# Nanobody mutations against a pentapeptide repeat-containing protein

Target, a pentapeptide repeat-containing protein from Bacteroidota: MDFTFEHCALQLSSFRTLNLKKTRFLNCKLNEVDFTKTDLTASVFEKCDLEGATFEHTILEKVDFTTAFNFNIDPEINRLKNAAFTLKELPKLLRKYQLQIKD

Starting nanobody, numbered sequentially along the chain: EVQLVESGGGLVQPGGSLRLSCAASGGTFSTGGMGWFRQAPGKEREFVAAIDLSDGGTAYADSVKGRFTISADNSKNTAYLQMNSLKPEDTAVYYCAKSNDRGGNDWGQGTLVTVSS

Predicted complex (target, then binder):
Amino acid sequence: MDFTFEHCALQLSSFRTLNLKKTRFLNCKLNEVDFTKTDLTASVFEKCDLEGATFEHTILEKVDFTTAFNFNIDPEINRLKNAAFTLKELPKLLRKYQLQIKD
Amino acid sequence: EVQLVESGGGLVQPGGSLRLSCAASGGTFSTGGMGWFRQAPGKEREFVAAIDLSDGGTAYADSVKGRFTISADNSKNTAYLQMNSLKPEDTAVYYCAKSNDRGGNDWGQGTLVTVSS
């Protein structure tokens, strides 16, 4: 379903296993949302709060995360080919490894 | 552009039931998403439920899971929201929405649901 969610309170909602290709989330509160096994190919998270959102075995190919915040996505269990991130947020994809990052 | 007309709103006592309908005309009904949102006075718009018209997949807000059921009849171009075990916090204007191919949704005008003793 290629829905557009604008300025929506979506906290704790579950989208498990759904086809959400090309779905647009615009200025939404997505706290603790469950995207387990969801197909989000080419979806957008514009200015969305993703704190506590679950991405497990999720298809995130071509997803634009460049204005999303507070996400925690494990690249070993999610499909991220051509997903967009800012350079500033890239180290957050490696949180599970508890790396020491030095200049 | 799809025109959407909601019906079935009204006044109901706590614990009661209502069934909302959303009839669509114009455009394509058999694909994309269709669903319900609600807005109480002074609050932001809240997602309630959605259905994928192509495969019947459904999503619900946590606050309505187990009490509300979304369905669609593609032959009638109509979506339904069965609302059971209604609570005062369900009081809101309920809006039907359908995804469009312009990167947004078409919206109905809303139907008022009031849950009060």
């Amino acid at each position: 379903m290629d829905f557009t969610f604008e300025h929506c309170a979506l906290q704790l909602s579950s989208f498990r296993t759904l086809n959400l290709k090309k779905t647009r989330f615009l200025n939404c509160k997505l706290n603790e949302v469950d995207f387990t096994k969801t197909d989000l190919t080419a979806s957008v998270f514009e200015k969305c709060d993703l704190e506590g959102a679950t991405f497990e075995h999720t298809i995130l190919e071509k997803v634009d995360f460049t204005t999303a915040f507070n996400f925690n996505i494990d690249p070993e269990i999610n499909r991220l080919k051509n997903a967009a991130f800012t350079l500033k947020e890239l180290p957050k994809l490696l949180r599970k490894y508890q790396l020491q990052i030095k200049d | 552009e799809v025109q959407l007309v909601e019906s079935g709103g009204g006044l109901v006592q706590p614990g009661g039931s209502l069934r909302l309908s959303c009839a669509a005309s114009g455009g394509t009904f058999s694909t994309g998403g269709m669903g319900w949102f609600r807005q109480a006075p002074g609050k932001e718009r809240e997602f309630v439920a959605a259905i994928d018209l192509s495969d019947g997949g459904t999503a619900y807000a946590d606050s309505v899971k187990g009490r509300f059921t979304i369905s669609a009849d593609n032959s009638k171009n109509t979506a339904y929201l069965q609302m059971n075990s209604l609570k005062p916090e369900d009081t809101a204007v309920y809006y039907c929405a359908k995804s469009n191919d312009r990167g947004g949704n078409d919206w109905g005008q809303g139907t008022l649901v009031t849950v009060s003793s």

All structures and effects described here were computed predictions, and none was confirmed by experiment.

1. The variant p.Gly33Glu changed a CDR1 glycine that lightly touched target Met1, Asp2 and Phe3. The predicted effect was strongly negative, and the starting design remained the parent. No reliable binding pose emerged. Glutamate may have crowded the target's N-terminus or been repelled by its Asp2.

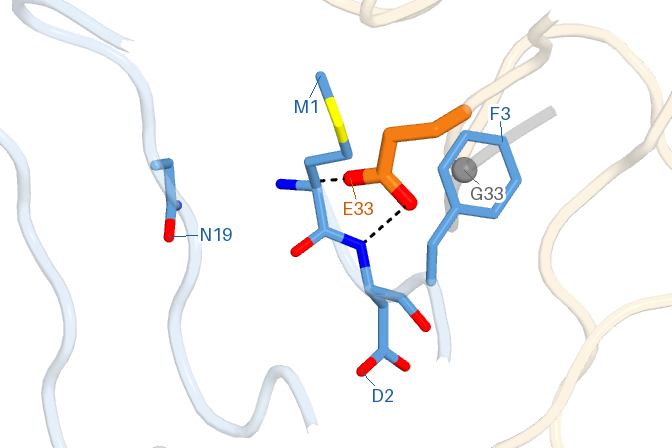
Close-up of p.Gly33Glu, with the old residue in gray, the new one in orange, and target Met1, Asp2, Phe3 and Asn19 in blue. Dashes in these pictures mark polar contacts in a single prediction; the description keeps to bonds found in a majority of the models.

2. In CDR2, p.Gly57Tyr replaced a glycine that grazed target Met1 and Leu18. It was expected to reduce affinity and was dropped. The nanobody could not be placed with confidence, perhaps because the site lacked room for an aromatic ring.

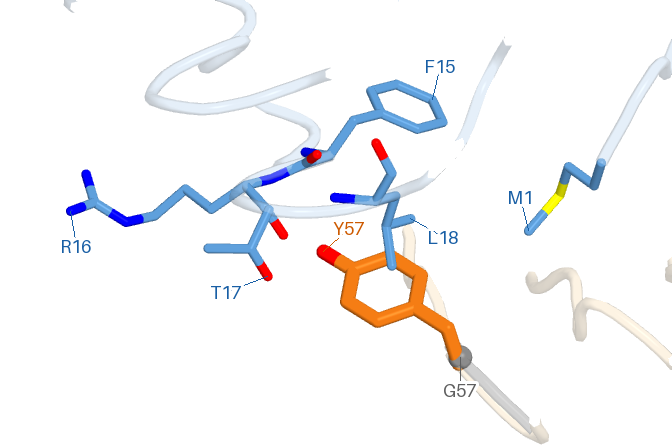
The p.Gly57Tyr variant laid onto the parent's pose, near target Met1, Phe15 and Leu18.

3. The mutation p.Gly33Arg put a positive charge at the CDR1 glycine bordering target Met1, Asp2 and Phe3. Its predicted effect was strongly negative, so the parent stayed. The pose was again uncertain. Since both charges fared badly, bulk or the loss of glycine's flexibility seemed a likelier cause than charge.

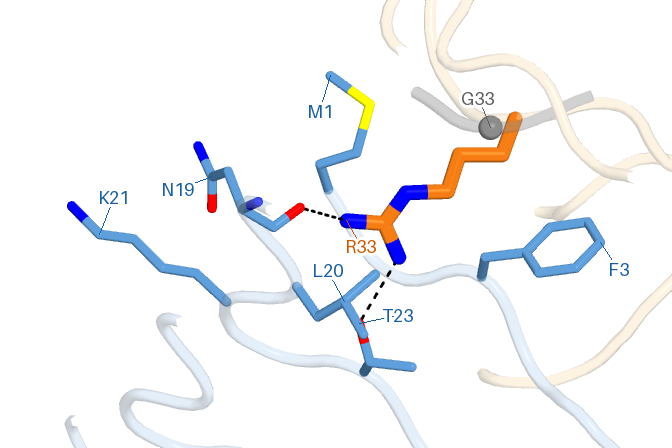
The p.Gly33Arg site with target Met1, Phe3, Asn19 and Leu20.

4. Also in CDR1, p.Gly32Ser added a small polar side chain where glycine had only brushed target Asp2. The predicted effect was negative, and the mutation was not kept. There was no dependable pose to explain this, though the loop may have needed a backbone shape that favors glycine.

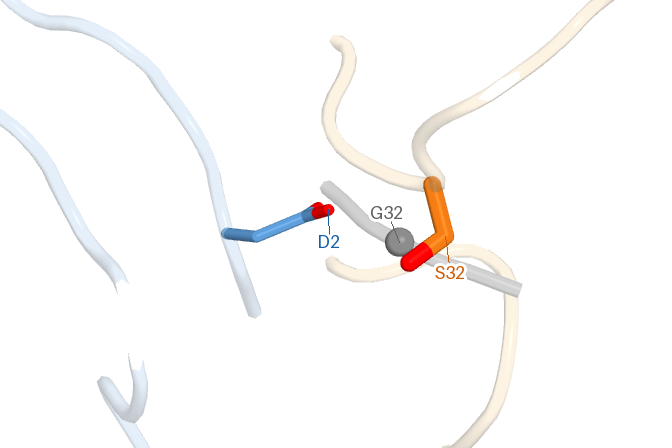
The p.Gly32Ser site beside target Asp2.

5. This variant combined p.Asp55Asn in CDR2 with p.Gly103Arg in CDR3. Asp55 had grazed target Asn19, and the Gly103 backbone had hydrogen-bonded to target Thr4 and Arg24. The pair was expected to enhance affinity, and the variant became the parent. Asn55 stayed marginal, while Arg103 kept the backbone bonds and also lay against target Arg24. Either that packing or the removal of a negative charge could have helped.

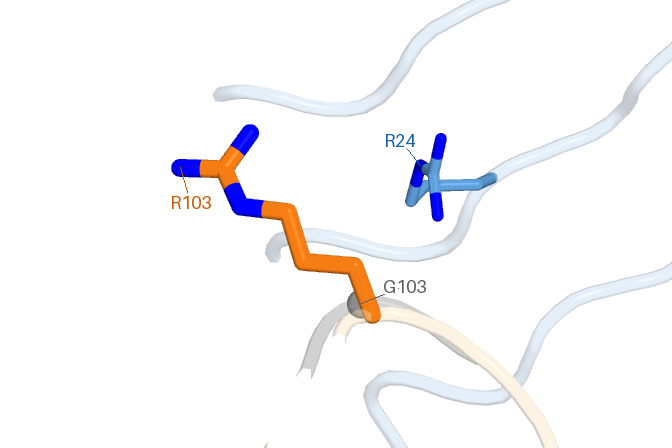
The p.Gly103Arg site with target Arg24.

6. With p.Gly32His, a ring replaced the CDR1 glycine that now skimmed target Met1 and Asp2. The predicted effect was strongly negative, and the parent was retained. The His32 backbone hydrogen-bonded to target Asp2, and binder Thr31 packed against the same residue. These gains did not explain the result, but serine and histidine together suggested that the loop needed glycine.

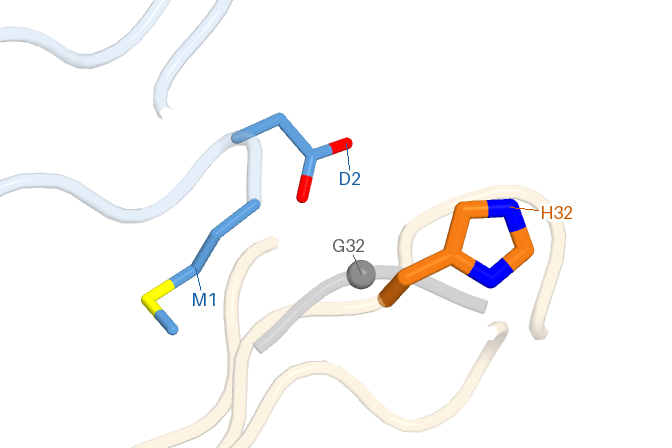
The p.Gly32His site with target Met1 and Asp2.

7. The CDR3 mutation p.Asn105Ser shortened a residue that rested against target Phe3 and Thr4 and hydrogen-bonded to the Thr4 backbone. It was expected to reduce affinity sharply and was discarded. No convincing complex was predicted. Serine was probably too short to supply both the bond and the packing.

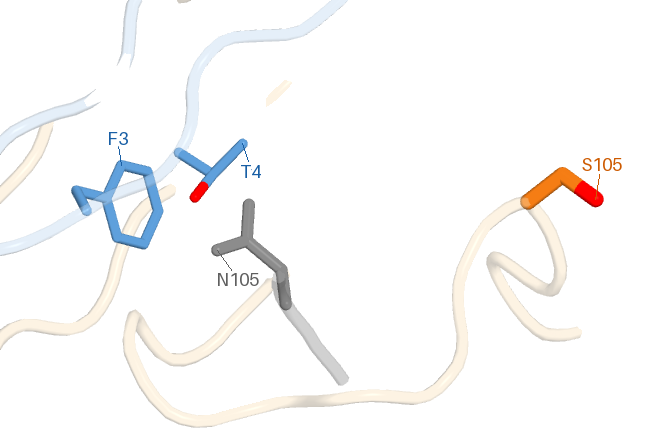
The p.Asn105Ser variant laid onto the parent's pose, with target Phe3 and Thr4.

8. In p.Asp101Gly, CDR3 lost an aspartate that had no consistent contact with the target. The predicted effect was positive, and the mutation was carried forward. The Gly101 backbone formed hydrogen bonds with target Asp2, and binder Tyr60 bonded backbone to backbone with target Ser14. Binder Phe37 and Asp52 lost, respectively, packing against target Phe3 and a bond to target Met1, and binder Ala97 also eased off Phe3. Removing a like charge and loosening the loop plausibly let CDR3 approach Asp2.

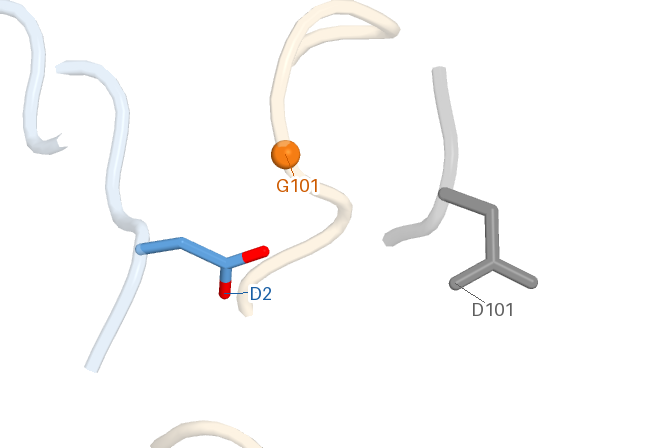
The p.Asp101Gly site and target Asp2, with the earlier binder laid onto the variant's pose.

9. The CDR3 mutations p.Arg103Gly and p.Gly104Thr came together. In this parent, Arg103 no longer held a steady contact, and Gly104 lightly touched target Thr4 and Arg24. Their predicted effect was negative, and neither was kept. Gly103 regained backbone bonds to those target residues and Thr104 grazed Thr4, but binder Tyr60 lost its bond to target Ser14, and Gly101 lost a bond to target Asp2. The loop may have shifted, through either mutation.

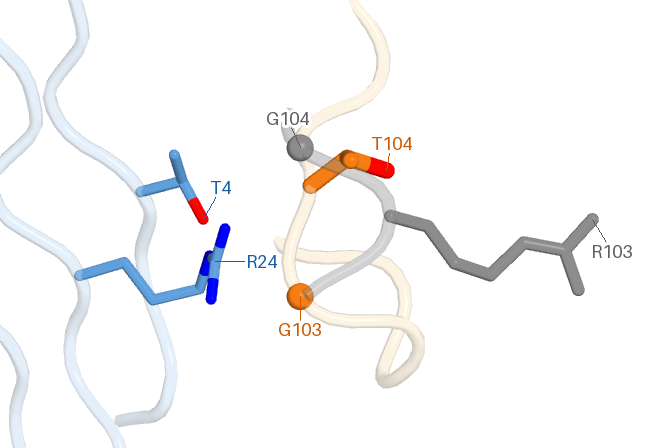
The p.Arg103Gly and p.Gly104Thr sites with target Thr4 and Arg24, the parent laid onto the variant's pose.

10. Another CDR3 variant paired p.Ser99Thr with p.Arg102Phe. Ser99 had hydrogen-bonded to target Asp2 and packed against Asp2 and Phe3, while the Arg102 backbone had bonded to target Arg24. The pair was expected to reduce affinity greatly, leaving the parent in place. The nanobody docked differently, with Thr99 against target Phe3 and Phe5 and backbone bonds from Thr99 to target Glu6 and from Phe102 to target Ala9. One or both mutations apparently disfavored the original arrangement.

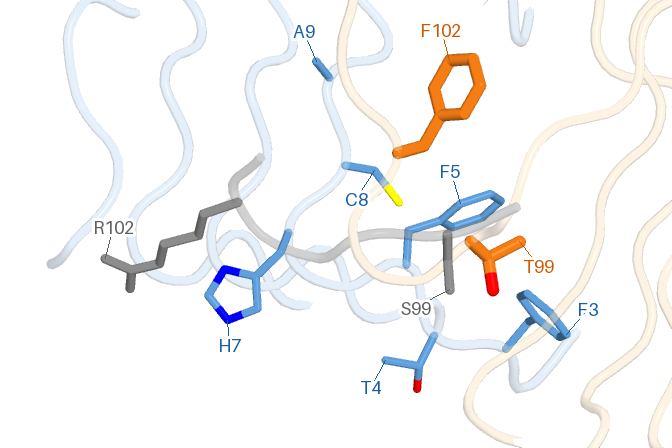
The p.Ser99Thr and p.Arg102Phe sites with target Phe3, Phe5 and Ala9, the parent laid onto the variant's pose.

11. At the base of CDR3, p.Ala97Tyr enlarged a residue in slight contact with target Phe3. The predicted effect was strongly negative, and the variant was set aside. Its pose could not be established, possibly because tyrosine intruded on the space that Phe3 occupied.

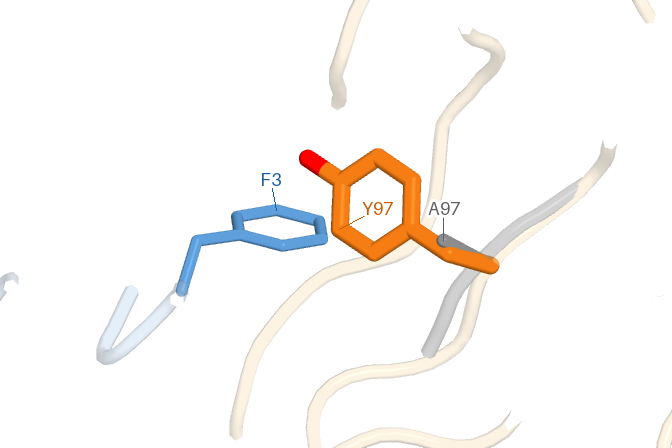
The p.Ala97Tyr variant laid onto the parent's pose, beside target Phe3.

12. The mutation p.Ser99Ile replaced the CDR3 serine that bonded to target Asp2 and sat against Asp2 and Phe3. It was expected to reduce affinity substantially and was not retained. No trustworthy pose resulted. Isoleucine lacks a hydroxyl, and its branched side chain may have been too bulky.

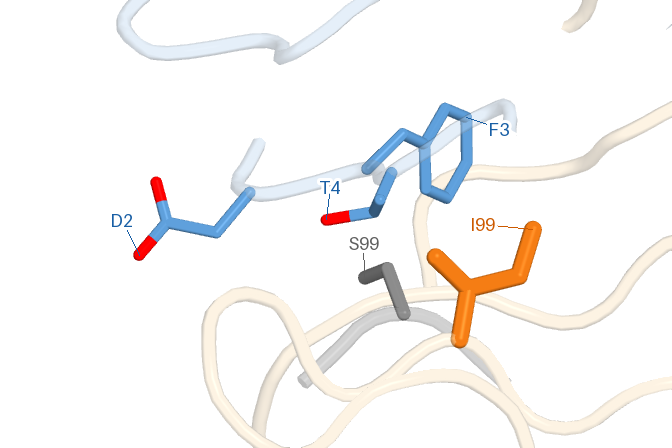
The p.Ser99Ile site with target Asp2, Phe3 and Thr4.

13. In CDR2, p.Asp52Pro altered a residue packed against target Met1. The predicted effect was strongly negative, so Asp52 stayed. The binding geometry was uncertain. Proline restricts the backbone and has no amide hydrogen, so it may have distorted the loop.

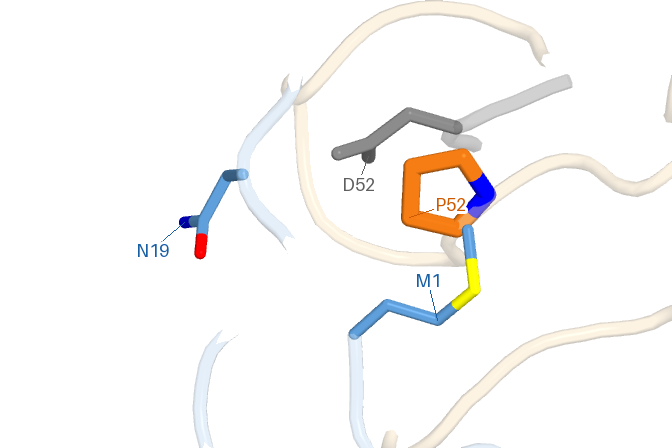
The p.Asp52Pro site with target Met1 and Asn19.

14. This variant joined p.Gly33Ala in CDR1 with p.Thr58Tyr in CDR2. Gly33 had brushed target Met1 and Phe3, and Thr58 had grazed target Leu18. Together they were expected to reduce affinity sharply, and both were dropped. Ala33 packed against Met1 and Phe3, Tyr58 skimmed Met1 and Leu18, and binder Asp52 regained its bond to Met1. However, framework Glu44 lost its packing against target Ala9, and framework Phe47 lost its backbone bond to Ala9 and its contact with target Ser13. Added bulk at either site may have tilted the framework away.

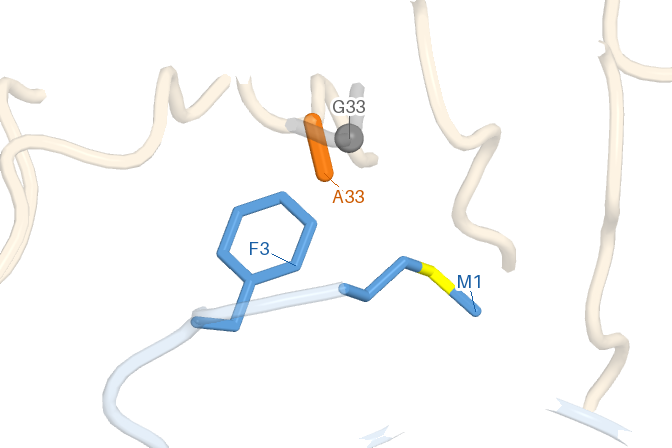
The p.Gly33Ala site with target Met1 and Phe3.

15. The CDR2 mutation p.Ala50Met lengthened a side chain that packed only against target Phe3. Its predicted effect was strongly positive, and this variant became the parent. Met50 reached target Met1, Phe3, Phe5, Phe15 and Leu20, and binder Phe37 regained contact with Phe3. The flexible, nonpolar chain probably filled a hydrophobic hollow, outweighing the loss of binder Ser99's contacts with target Asp2 and of a Gly101 bond to that residue.

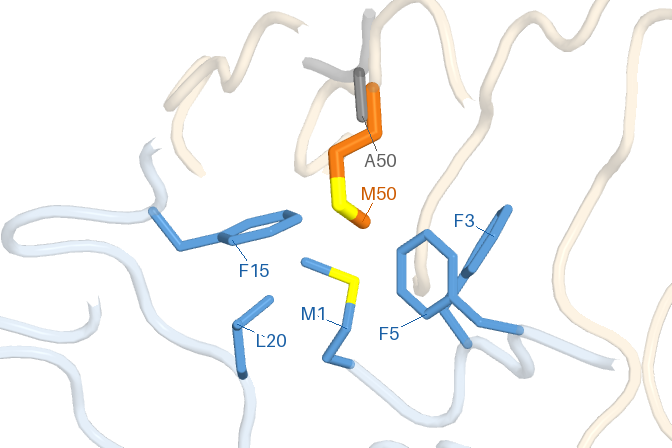
The p.Ala50Met site among target Met1, Phe3, Phe5, Phe15 and Leu20.

16. The mutations p.Asn55His in CDR2 and p.Arg102Lys in CDR3 were made together. Asn55 had lightly touched target Asn19, and the Arg102 backbone had bonded to target Arg24. The predicted effect was about neutral, and the parent was kept. Both contacts persisted, presumably because one was peripheral and the other did not use the binder's side chain.

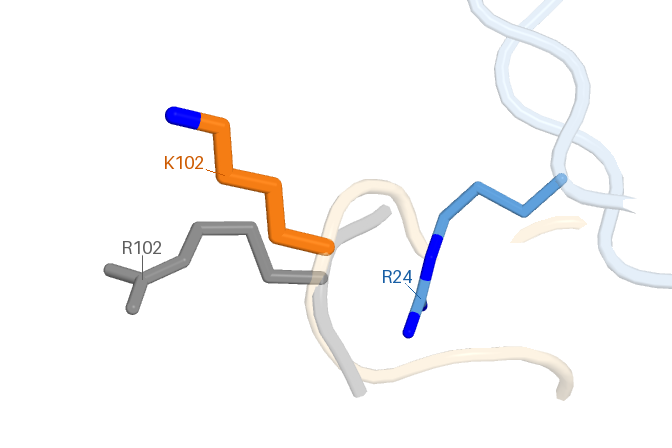
The p.Arg102Lys site beside target Arg24.

17. In CDR3, p.Ser99Arg changed a serine that now packed only against target Phe3. It was expected to reduce affinity greatly and was not adopted. Arg99 lay against target Asp2 and Phe3 and formed a salt bridge with Asp2, but binder Arg102 lost its bond to target Arg24. As with isoleucine, a larger residue seemed to fit poorly here, even with a complementary charge.

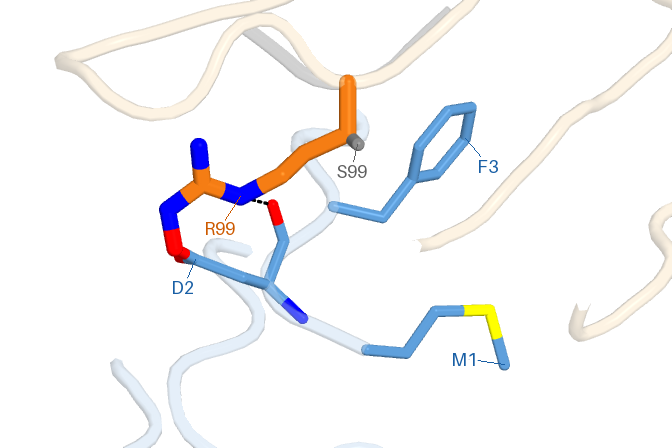
The p.Ser99Arg site with target Met1, Asp2 and Phe3.

18. The variant p.Ala59Met extended a CDR2 alanine that rested against target Phe15. The predicted effect was strongly negative, and the parent stood. Met59 also reached target Leu18, while binder Ala97 and Ser99 regained contacts with target Phe3 and Asp2, respectively. However, binder Phe47 lost its bond to target Ala9 and its packing against Ser13, and binder Met50 lost target Leu20. The longer chain may have wedged apart surfaces that already fitted.

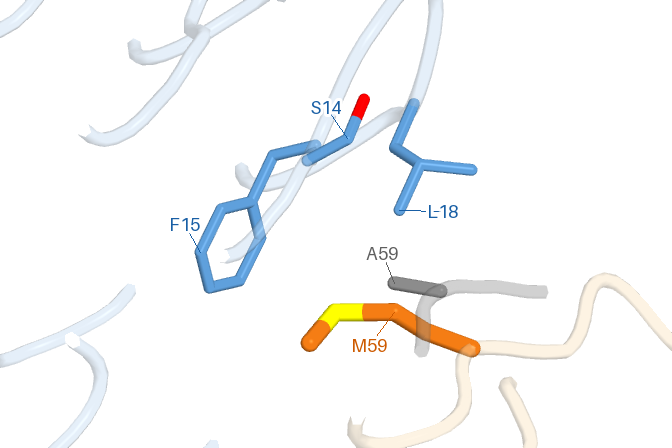
The p.Ala59Met site with target Ser14, Phe15 and Leu18.

The best design overall was variant 15, which carried p.Ala50Met, p.Asp55Asn, p.Asp101Gly and p.Gly103Arg. Together these were expected to enhance affinity greatly over the starting nanobody, and the interface was predicted with confidence.

Final sequence: EVQLVESGGGLVQPGGSLRLSCAASGGTFSTGGMGWFRQAPGKEREFVAMIDLSNGGTAYADSVKGRFTISADNSKNTAYLQMNSLKPEDTAVYYCAKSNGRRGNDWGQGTLVTVSS

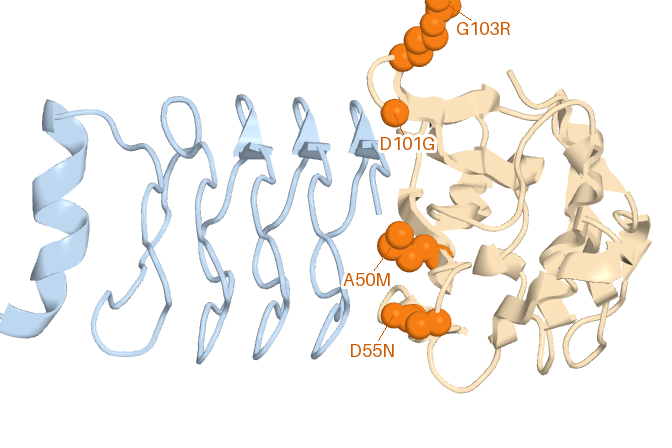
The final complex, with the target in pale blue, the binder in pale orange and the side chains that differ from the start as orange spheres.

The predictions favored a binder that covered the target's hydrophobic patch around Phe3, Phe5 and Phe15, using aromatic framework residues Phe37 and Phe47 and a long, flexible, nonpolar side chain at position 50. Polar contacts surrounded this core: binder Glu44 formed a salt bridge with target Lys29, the backbones of binder Arg45 and Phe47 bonded to target Ala9, and the amide of binder Asn105 bonded to the target Thr4 backbone. Glycine was preferred to aspartate at binder position 101. Asn55 and Arg103 were favored as a pair, and positions 55 and 102 tolerated a joint change to histidine and lysine.

The predictions also favored keeping small residues at binder Gly32, Gly33, Gly57, Ala59, Ala97 and Ser99. They argued against proline at 52, against shortening Asn105 to serine, and against larger side chains that gained a local contact while loosening those made by Phe47 or the CDR3 backbone.